User: The target is a cyclophilin-like domain-containing protein: MKQIMGATFLAAVLTLNLGGSALAQDRIVISSDWGKVTAELADNAAARALSAMLPLTIEMDDHLRQEKTGDLPAALPAAPRQRDFSAGTLGLWSAGDFVIYYREGRVPQPGIVILGQIQGDVSIFDRPGKLTIKVEKTR

The starting binder is a nanobody: QLQLVESGGGLVQAGGSLRLSCTASGSAYGMGWFRQGPGKEREFVAYINLKEGITYYADSVKGRFTISRDNAKNTLYLQMNSLKSEDTAVYYCAAKLYRGSGLFDVWGKGTRVTVSS

The two are predicted to dock like this:
Amino acid sequence: MKQIMGATFLAAVLTLNLGGSALAQDRIVISSDWGKVTAELADNAAARALSAMLPLTIEMDDHLRQEKTGDLPAALPAAPRQRDFSAGTLGLWSAGDFVIYYREGRVPQPGIVILGQIQGDVSIFDRPGKLTIKVEKTR
Amino acid sequence: QLQLVESGGGLVQAGGSLRLSCTASGSAYGMGWFRQGPGKEREFVAYINLKEGITYYADSVKGRFTISRDNAKNTLYLQMNSLKSEDTAVYYCAAKLYRGSGLFDVWGKGTRVTVSS
């Protein structure tokens, strides 16, 4: 590429501004009898694989008064793991253990993959008991 | 009520190999190995999800240690190769009884591994 028009270089830089998939991260809605929240999916292989299997209905159990956890229908591909999480984190504990954290904290190794982040009121999950959720793309 | 009994610890020269075993008296959701060196806090070594058989390792042992399970014998193994003096520790088997990210619910009493140079 010997020469490129200035608009093309600007467009290549502005590709970050054109809003494509990088600007509009996949967004999901998590619905249940306890309420509805939206979340933005992370940019990694596991989150993309999760998105590709939506819509899902997942039965969730409460664990440690910290999280709701349920099974995915298939294992997700590997992605980087970390131990710290915030309230509203969507996590992957094992390859198929989907987790909604409604408190912040730290998990033991091997850690979790970050699948996404809830936008809105995570406190709807801060109660004991089972919950059936429906997870769908927004568009 | 789940009980975990480790065995296979001992004295081994650096560069050598050792296999630890952990016999479980019942079912678990996942199992792992932890270790505690002299004067140090307990640290993660390896974990296996028993439903899918997917394994995880601490960076310090990756490529040298292999975790595995014999479902028929309800026994967890840790094959330790290319041992270093830094691997000297009491090794603990641990189990999670329930799904979710959190604490391991059951621990063995440990088996001592000493790596001499």

Where do they meet?

Model: The site spans target strands bearing His63, Glu67, Asp71, Trp93 and Tyr101, and loops bearing Arg81, Ser94, Ala95 and Pro110. Every structure and binding verdict here is a prediction from a modeled interface, not a measurement. Numbering runs sequentially along each chain, without an antibody scheme.

User: Does changing the binder's Arg99 to Gly improve or spoil binding?

Model: It is predicted to spoil it badly. Arg99 forms a salt bridge with target Asp71 and lies against Thr69, Gly70 and Asp97. Glycine has no side chain to do either, and the mutant cannot be placed reliably.

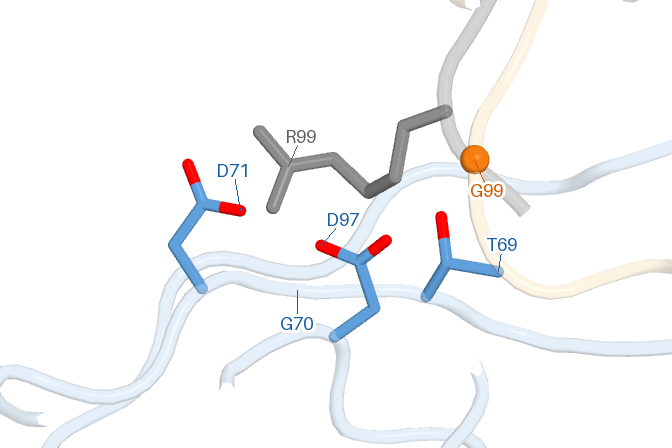
Arg99 to Gly, with the old side chain gray, the new residue orange, and target Thr69, Gly70, Asp71 and Asp97 blue. These views use one predicted model apiece and draw its polar contacts as dashes; some don't hold up in repeat predictions, and the text doesn't count them.

User: Is the effect of Tyr56 to Trp positive, negative or null?

Model: Strongly negative, as modeled. Tyr56 hydrogen-bonds to target Arg81 and rests against Pro110. Tryptophan is larger and lacks the hydroxyl, but the mutant's pose is too uncertain to establish a cause.

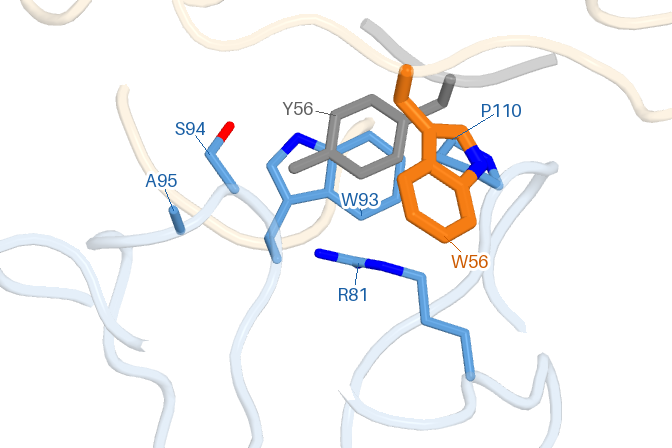
Tyr56 to Trp, near target Arg81, Trp93 and Pro110.

User: What's the verdict on Arg99 to Ser?

Model: Unfavorable: much weaker predicted binding. No dependable pose emerges. Short, neutral serine presumably cannot replace the salt bridge to target Asp71.

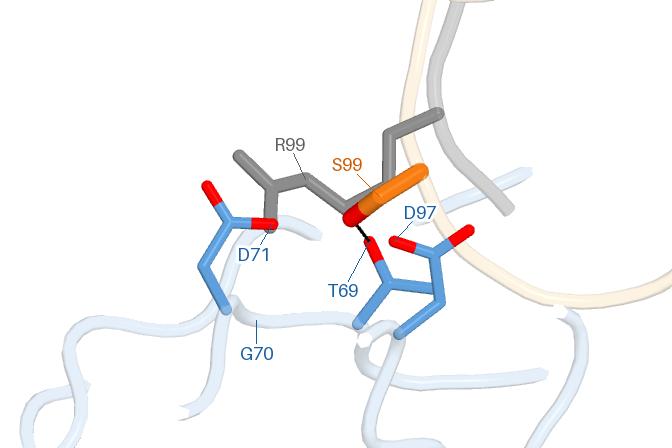
Arg99 to Ser, near target Thr69, Asp71 and Asp97.

User: Does Gly100 to Leu help or hurt?

Model: It is expected to hurt greatly. The glycine backbone hydrogen-bonds to target Trp93, while the mutant has no reliable placement. Leucine may crowd the loop or restrict its shape.

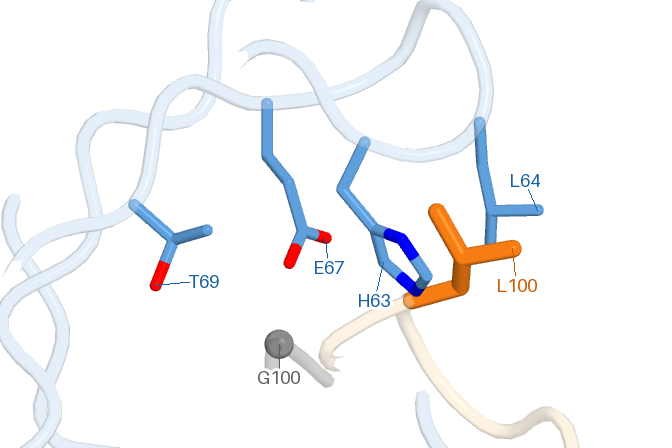
Gly100 to Leu, laid onto the earlier pose, near target His63, Leu64, Glu67 and Thr69.

User: What is the effect of Tyr47 to Ile?

Model: Strongly negative for predicted affinity. The tyrosine lies against target Pro110, and aromatic rings suit proline's flat face. Isoleucine may lose that fit, though its pose is unresolved.

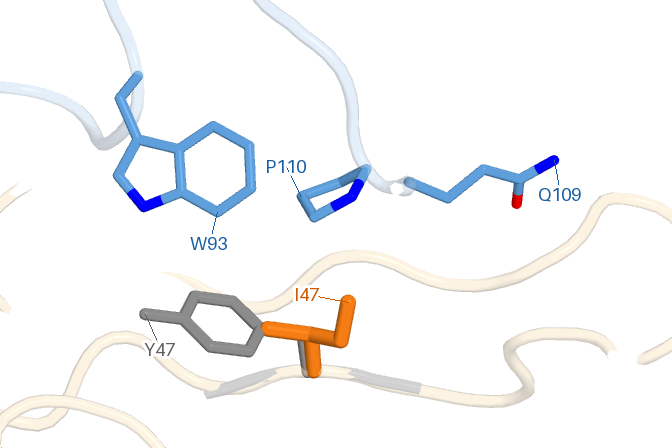
Tyr47 to Ile, laid onto the earlier pose, near target Trp93, Gln109 and Pro110.

User: And the verdict on Lys96 to Ile?

Model: Unfavorable: weaker computed binding. Lysine's long side chain rests on target Trp93. Isoleucine may lack the reach, but there is no trustworthy pose to confirm it.

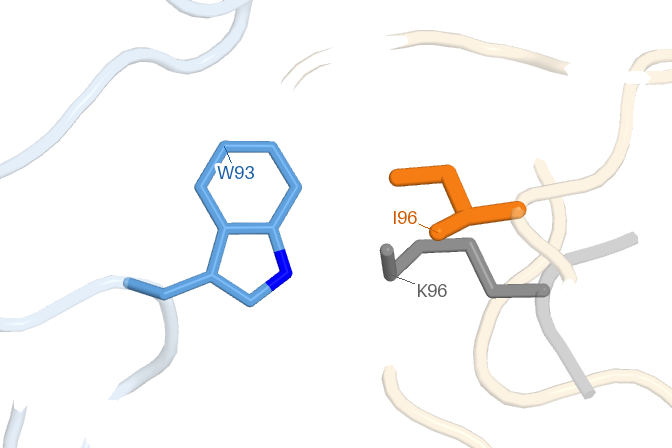
Lys96 to Ile, beside target Trp93.

User: Does Leu103 to Ala improve or spoil binding?

Model: It improves predicted binding, making this the best design so far. Leucine only grazes target Leu64, and alanine grazes Leu64 and Pro108. Binder Tyr47, however, gains contact with target Trp93, so trimming the side chain may let its neighbors settle.

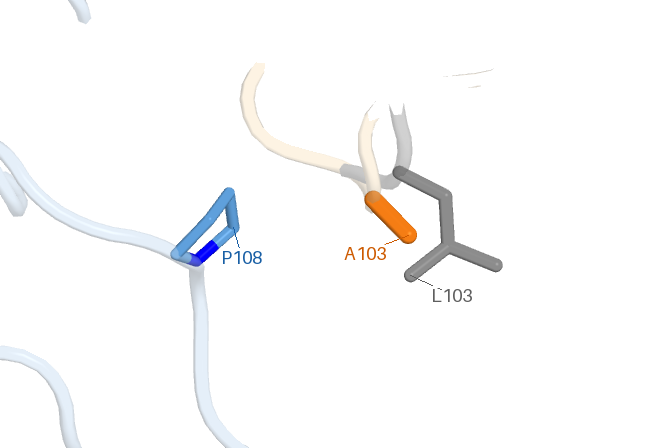
Leu103 to Ala, beside target Pro108.

User: With Ala103 kept, is Gly102 to Arg positive, negative or null?

Model: Negative, as modeled. Glycine hardly meets the target, whereas arginine forms a salt bridge with target Glu67 and hydrogen bonds to Gln66 and the backbone of Arg103 and Glu104. But binder Ser101 loses a hydrogen bond to Glu67, and binder Arg99 its packing against Asp71. Those losses may outweigh the gains.

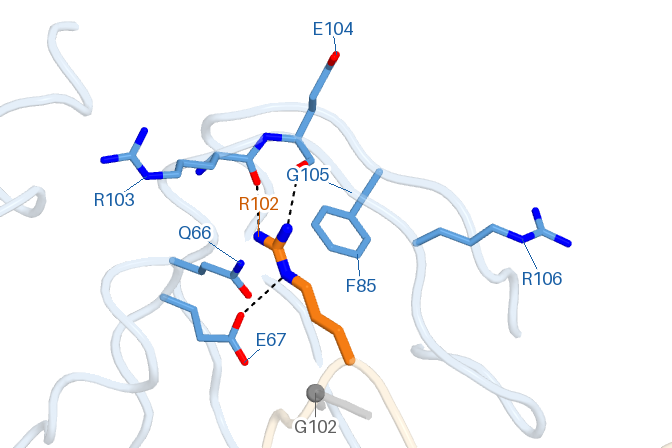
Gly102 to Arg, near target Gln66, Glu67, Phe85, Arg103 and Glu104.

User: What's the verdict on Tyr56 to Trp in this background?

Model: Favorable: stronger predicted binding, and it becomes the best design so far. Tryptophan gives up hydrogen bonds to target Arg81 and the backbone of Ser94 and Ala95, yet still lies against Arg81, Ser94 and Pro110. Its broader ring may cover them better. The same substitution fares badly alongside Leu103, so its value depends on context.

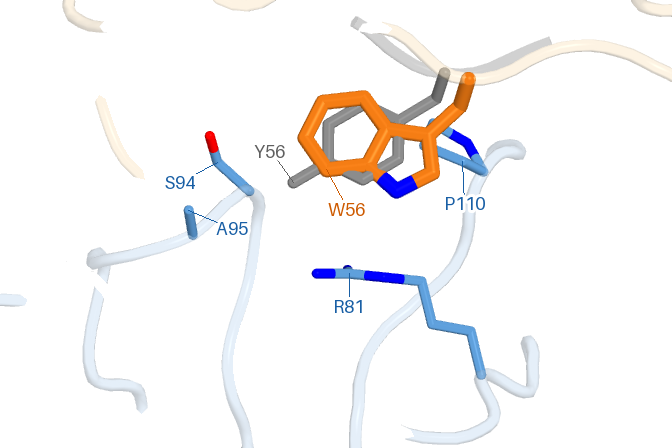
Tyr56 to Trp, near target Arg81, Ser94, Ala95 and Pro110.

User: Keeping Trp56 too, does Glu52 to Thr help or hurt?

Model: It is predicted to help greatly, and this is now the best design so far. Glutamate merely brushes target Ala75, while threonine sits against Asp71, and the pose shifts. Binder Lys51 regains a salt bridge with Asp71, and binder Asn49 moves its hydrogen bond there from target Ser94. Binder Tyr47 trades target Pro110 for Ser94, and binder Phe44 leaves target Gln109. Removing a negative charge plausibly lets this loop approach the aspartate.

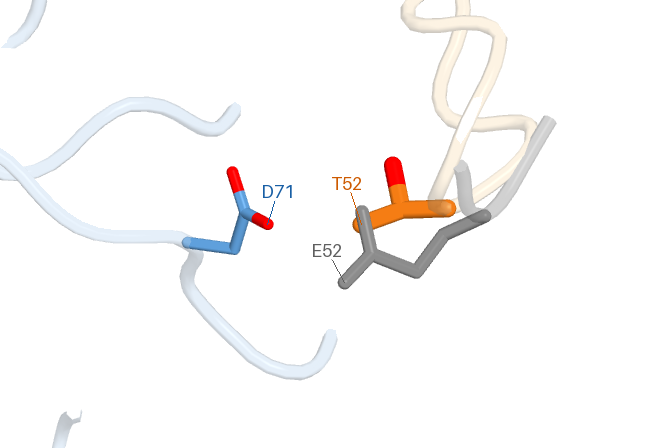
Glu52 to Thr, with the old binder laid onto the new pose, beside target Asp71.

User: With Thr52 in place, what is the effect of Gly102 to Ile?

Model: Negative for computed affinity. Isoleucine adds packing against target His63 and Leu64, but binder Arg99 and Ser101 both lose backbone hydrogen bonds to His63. The branched side chain may distort the loop.

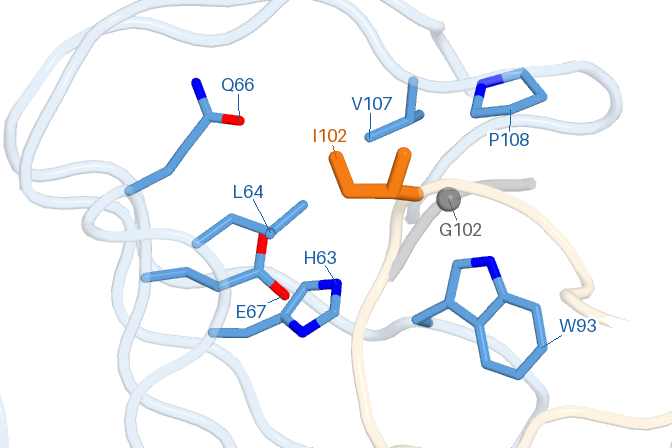
Gly102 to Ile, near target His63, Leu64 and Trp93.

User: What's the verdict on Tyr29 to Phe?

Model: Indifferent: no real predicted change, so tyrosine stays. Losing the hydroxyl removes a hydrogen bond to target Asp71 and leaves the ring scarcely in contact. That bond seems dispensable.

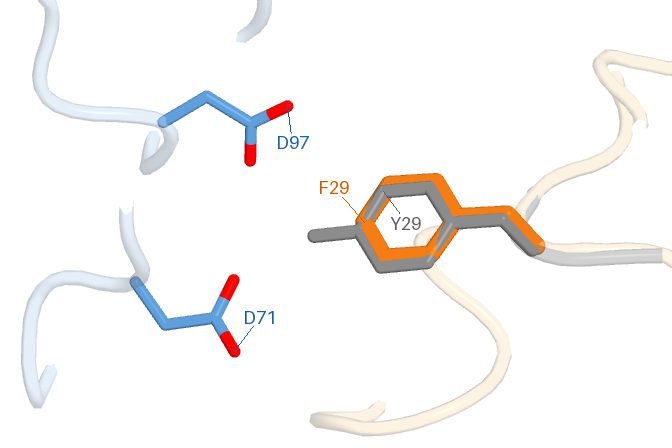
Tyr29 to Phe, near target Asp71 and Asp97.

User: Does Arg99 to Gly improve or spoil the current design?

Model: It seems to do neither in the predictions, and arginine stays. Salt bridges to target Asp61 and Asp71 go, as does contact with Thr69, but the backbone bond to His63 survives, and binder Ser101 gains contact with target Tyr101. The binder's other contacts around Asp71 may now cover a loss that the starting design cannot absorb.

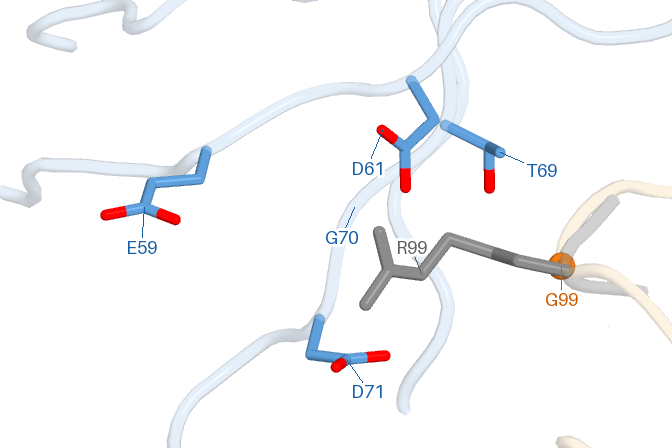
Arg99 to Gly, near target Asp61, Thr69 and Asp71.

User: Is Ser101 to Asp positive, negative or null?

Model: Negative, as modeled. Serine hydrogen-bonds to target Glu67 and Tyr101, and through its backbone to His63 and Glu67. Aspartate adds packing but loses the His63 bond and the side-chain bond to Glu67. It also puts a negative charge beside that glutamate, probably causing repulsion.

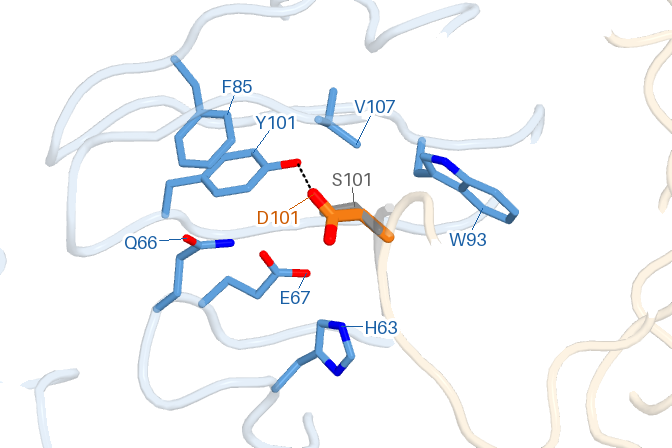
Ser101 to Asp, near target His63, Glu67, Trp93 and Tyr101.

User: And the verdict on Gly102 to Phe?

Model: Indifferent: similar expected binding, so glycine stays. Where glycine only skims the surface, the ring lies against target Trp93, Val107, Pro108, Pro110 and Gly111. Binder Ser101 loses its backbone bond to target His63, perhaps canceling the gain.

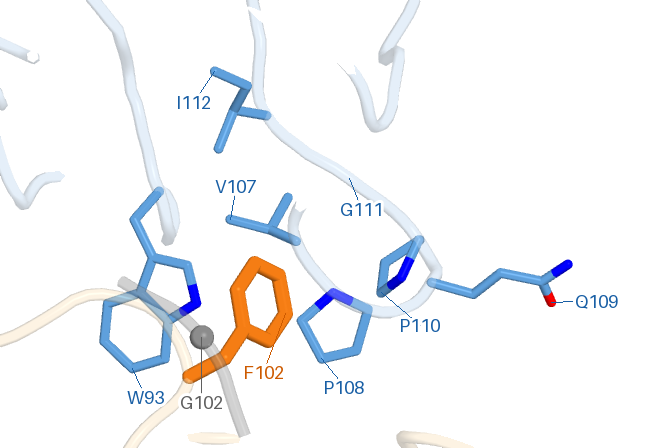
Gly102 to Phe, near target Trp93, Val107, Pro108 and Pro110.

User: Does Ile54 to Trp help or hurt?

Model: It is predicted to hurt severely. Isoleucine fits against target Ala74, Ala75, Ala95 and Gly96. Tryptophan adds Pro73, and hydrogen bonds to target Asp97 and Gln109 appear elsewhere. But binder Asn49 and Thr52 lose target Asp71, and binder Tyr47 loses Trp93. The bulk probably pries more valuable contacts apart.

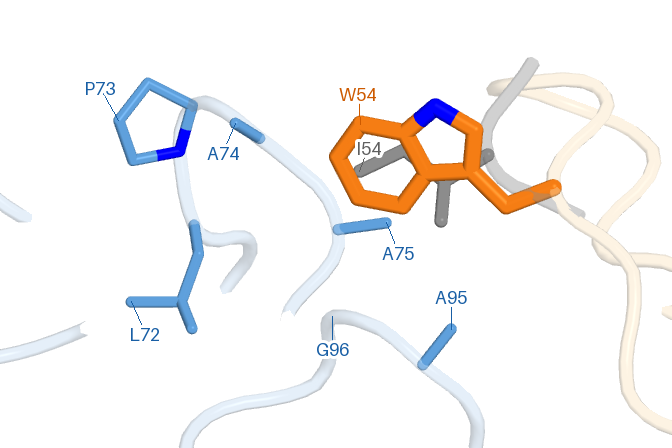
Ile54 to Trp, near target Pro73, Ala74, Ala75, Ala95 and Gly96.

User: What is the effect of Ser101 to Val?

Model: Negative for predicted affinity. Valine keeps the backbone bond to target His63 and contact with Trp93, but loses the hydrogen bonds to Glu67 and Tyr101. Together with the aspartate mutant, this suggests that the position needs a small hydrogen-bond donor.

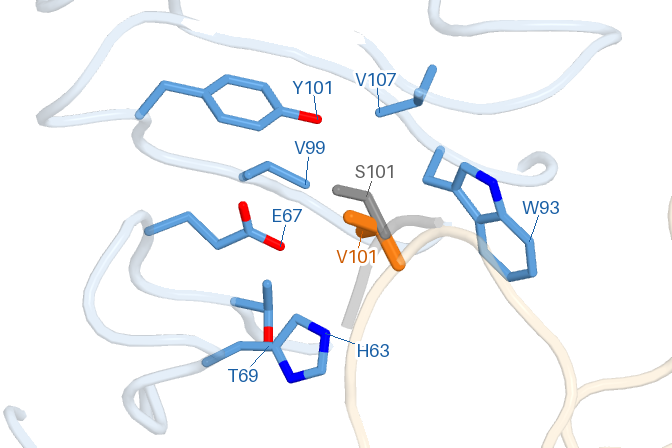
Ser101 to Val, near target His63, Glu67, Trp93 and Tyr101.

User: Which design is best overall?

Model: The one combining Leu103 to Ala, Tyr56 to Trp and Glu52 to Thr, with a confidently modeled interface and far better predicted binding than the start: QLQLVESGGGLVQAGGSLRLSCTASGSAYGMGWFRQGPGKEREFVAYINLKTGITWYADSVKGRFTISRDNAKNTLYLQMNSLKSEDTAVYYCAAKLYRGSGAFDVWGKGTRVTVSS

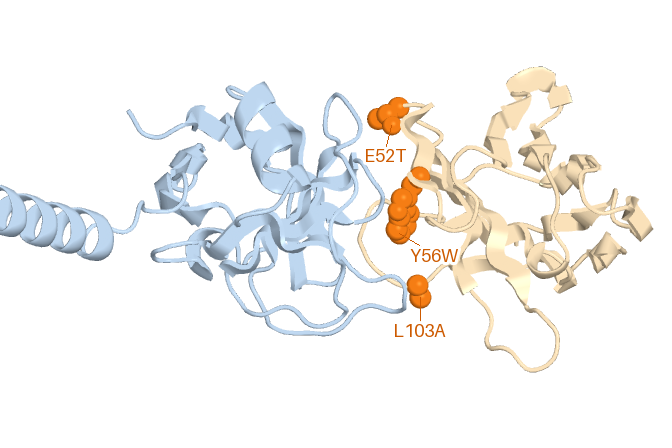
The final complex, with the target pale blue, the binder pale orange and the substituted side chains as orange spheres.

User: What does this target want from a binder?

Model: The predictions favor neutral polar or positive side chains around target Asp71, supplied by binder Asn49, Lys51 and Thr52, and a small hydroxyl at binder 101 for target Glu67 and Tyr101. For packing, they favor a moderate aliphatic side chain at 54, aromatics at 47 and 56, and a small residue at 103. Binder Gly100 and Lys96 look worth keeping, though they, like Tyr47, are tested only in the starting design. Context matters: Arg99 is crucial there but dispensable later, and Trp56 helps only once Ala103 is present.

The predictions disfavor acidic residues at binder 52 and 101, and extra bulk at 54. Larger side chains at 102 bring no gain, apparently because their new contacts come at the cost of existing hydrogen bonds.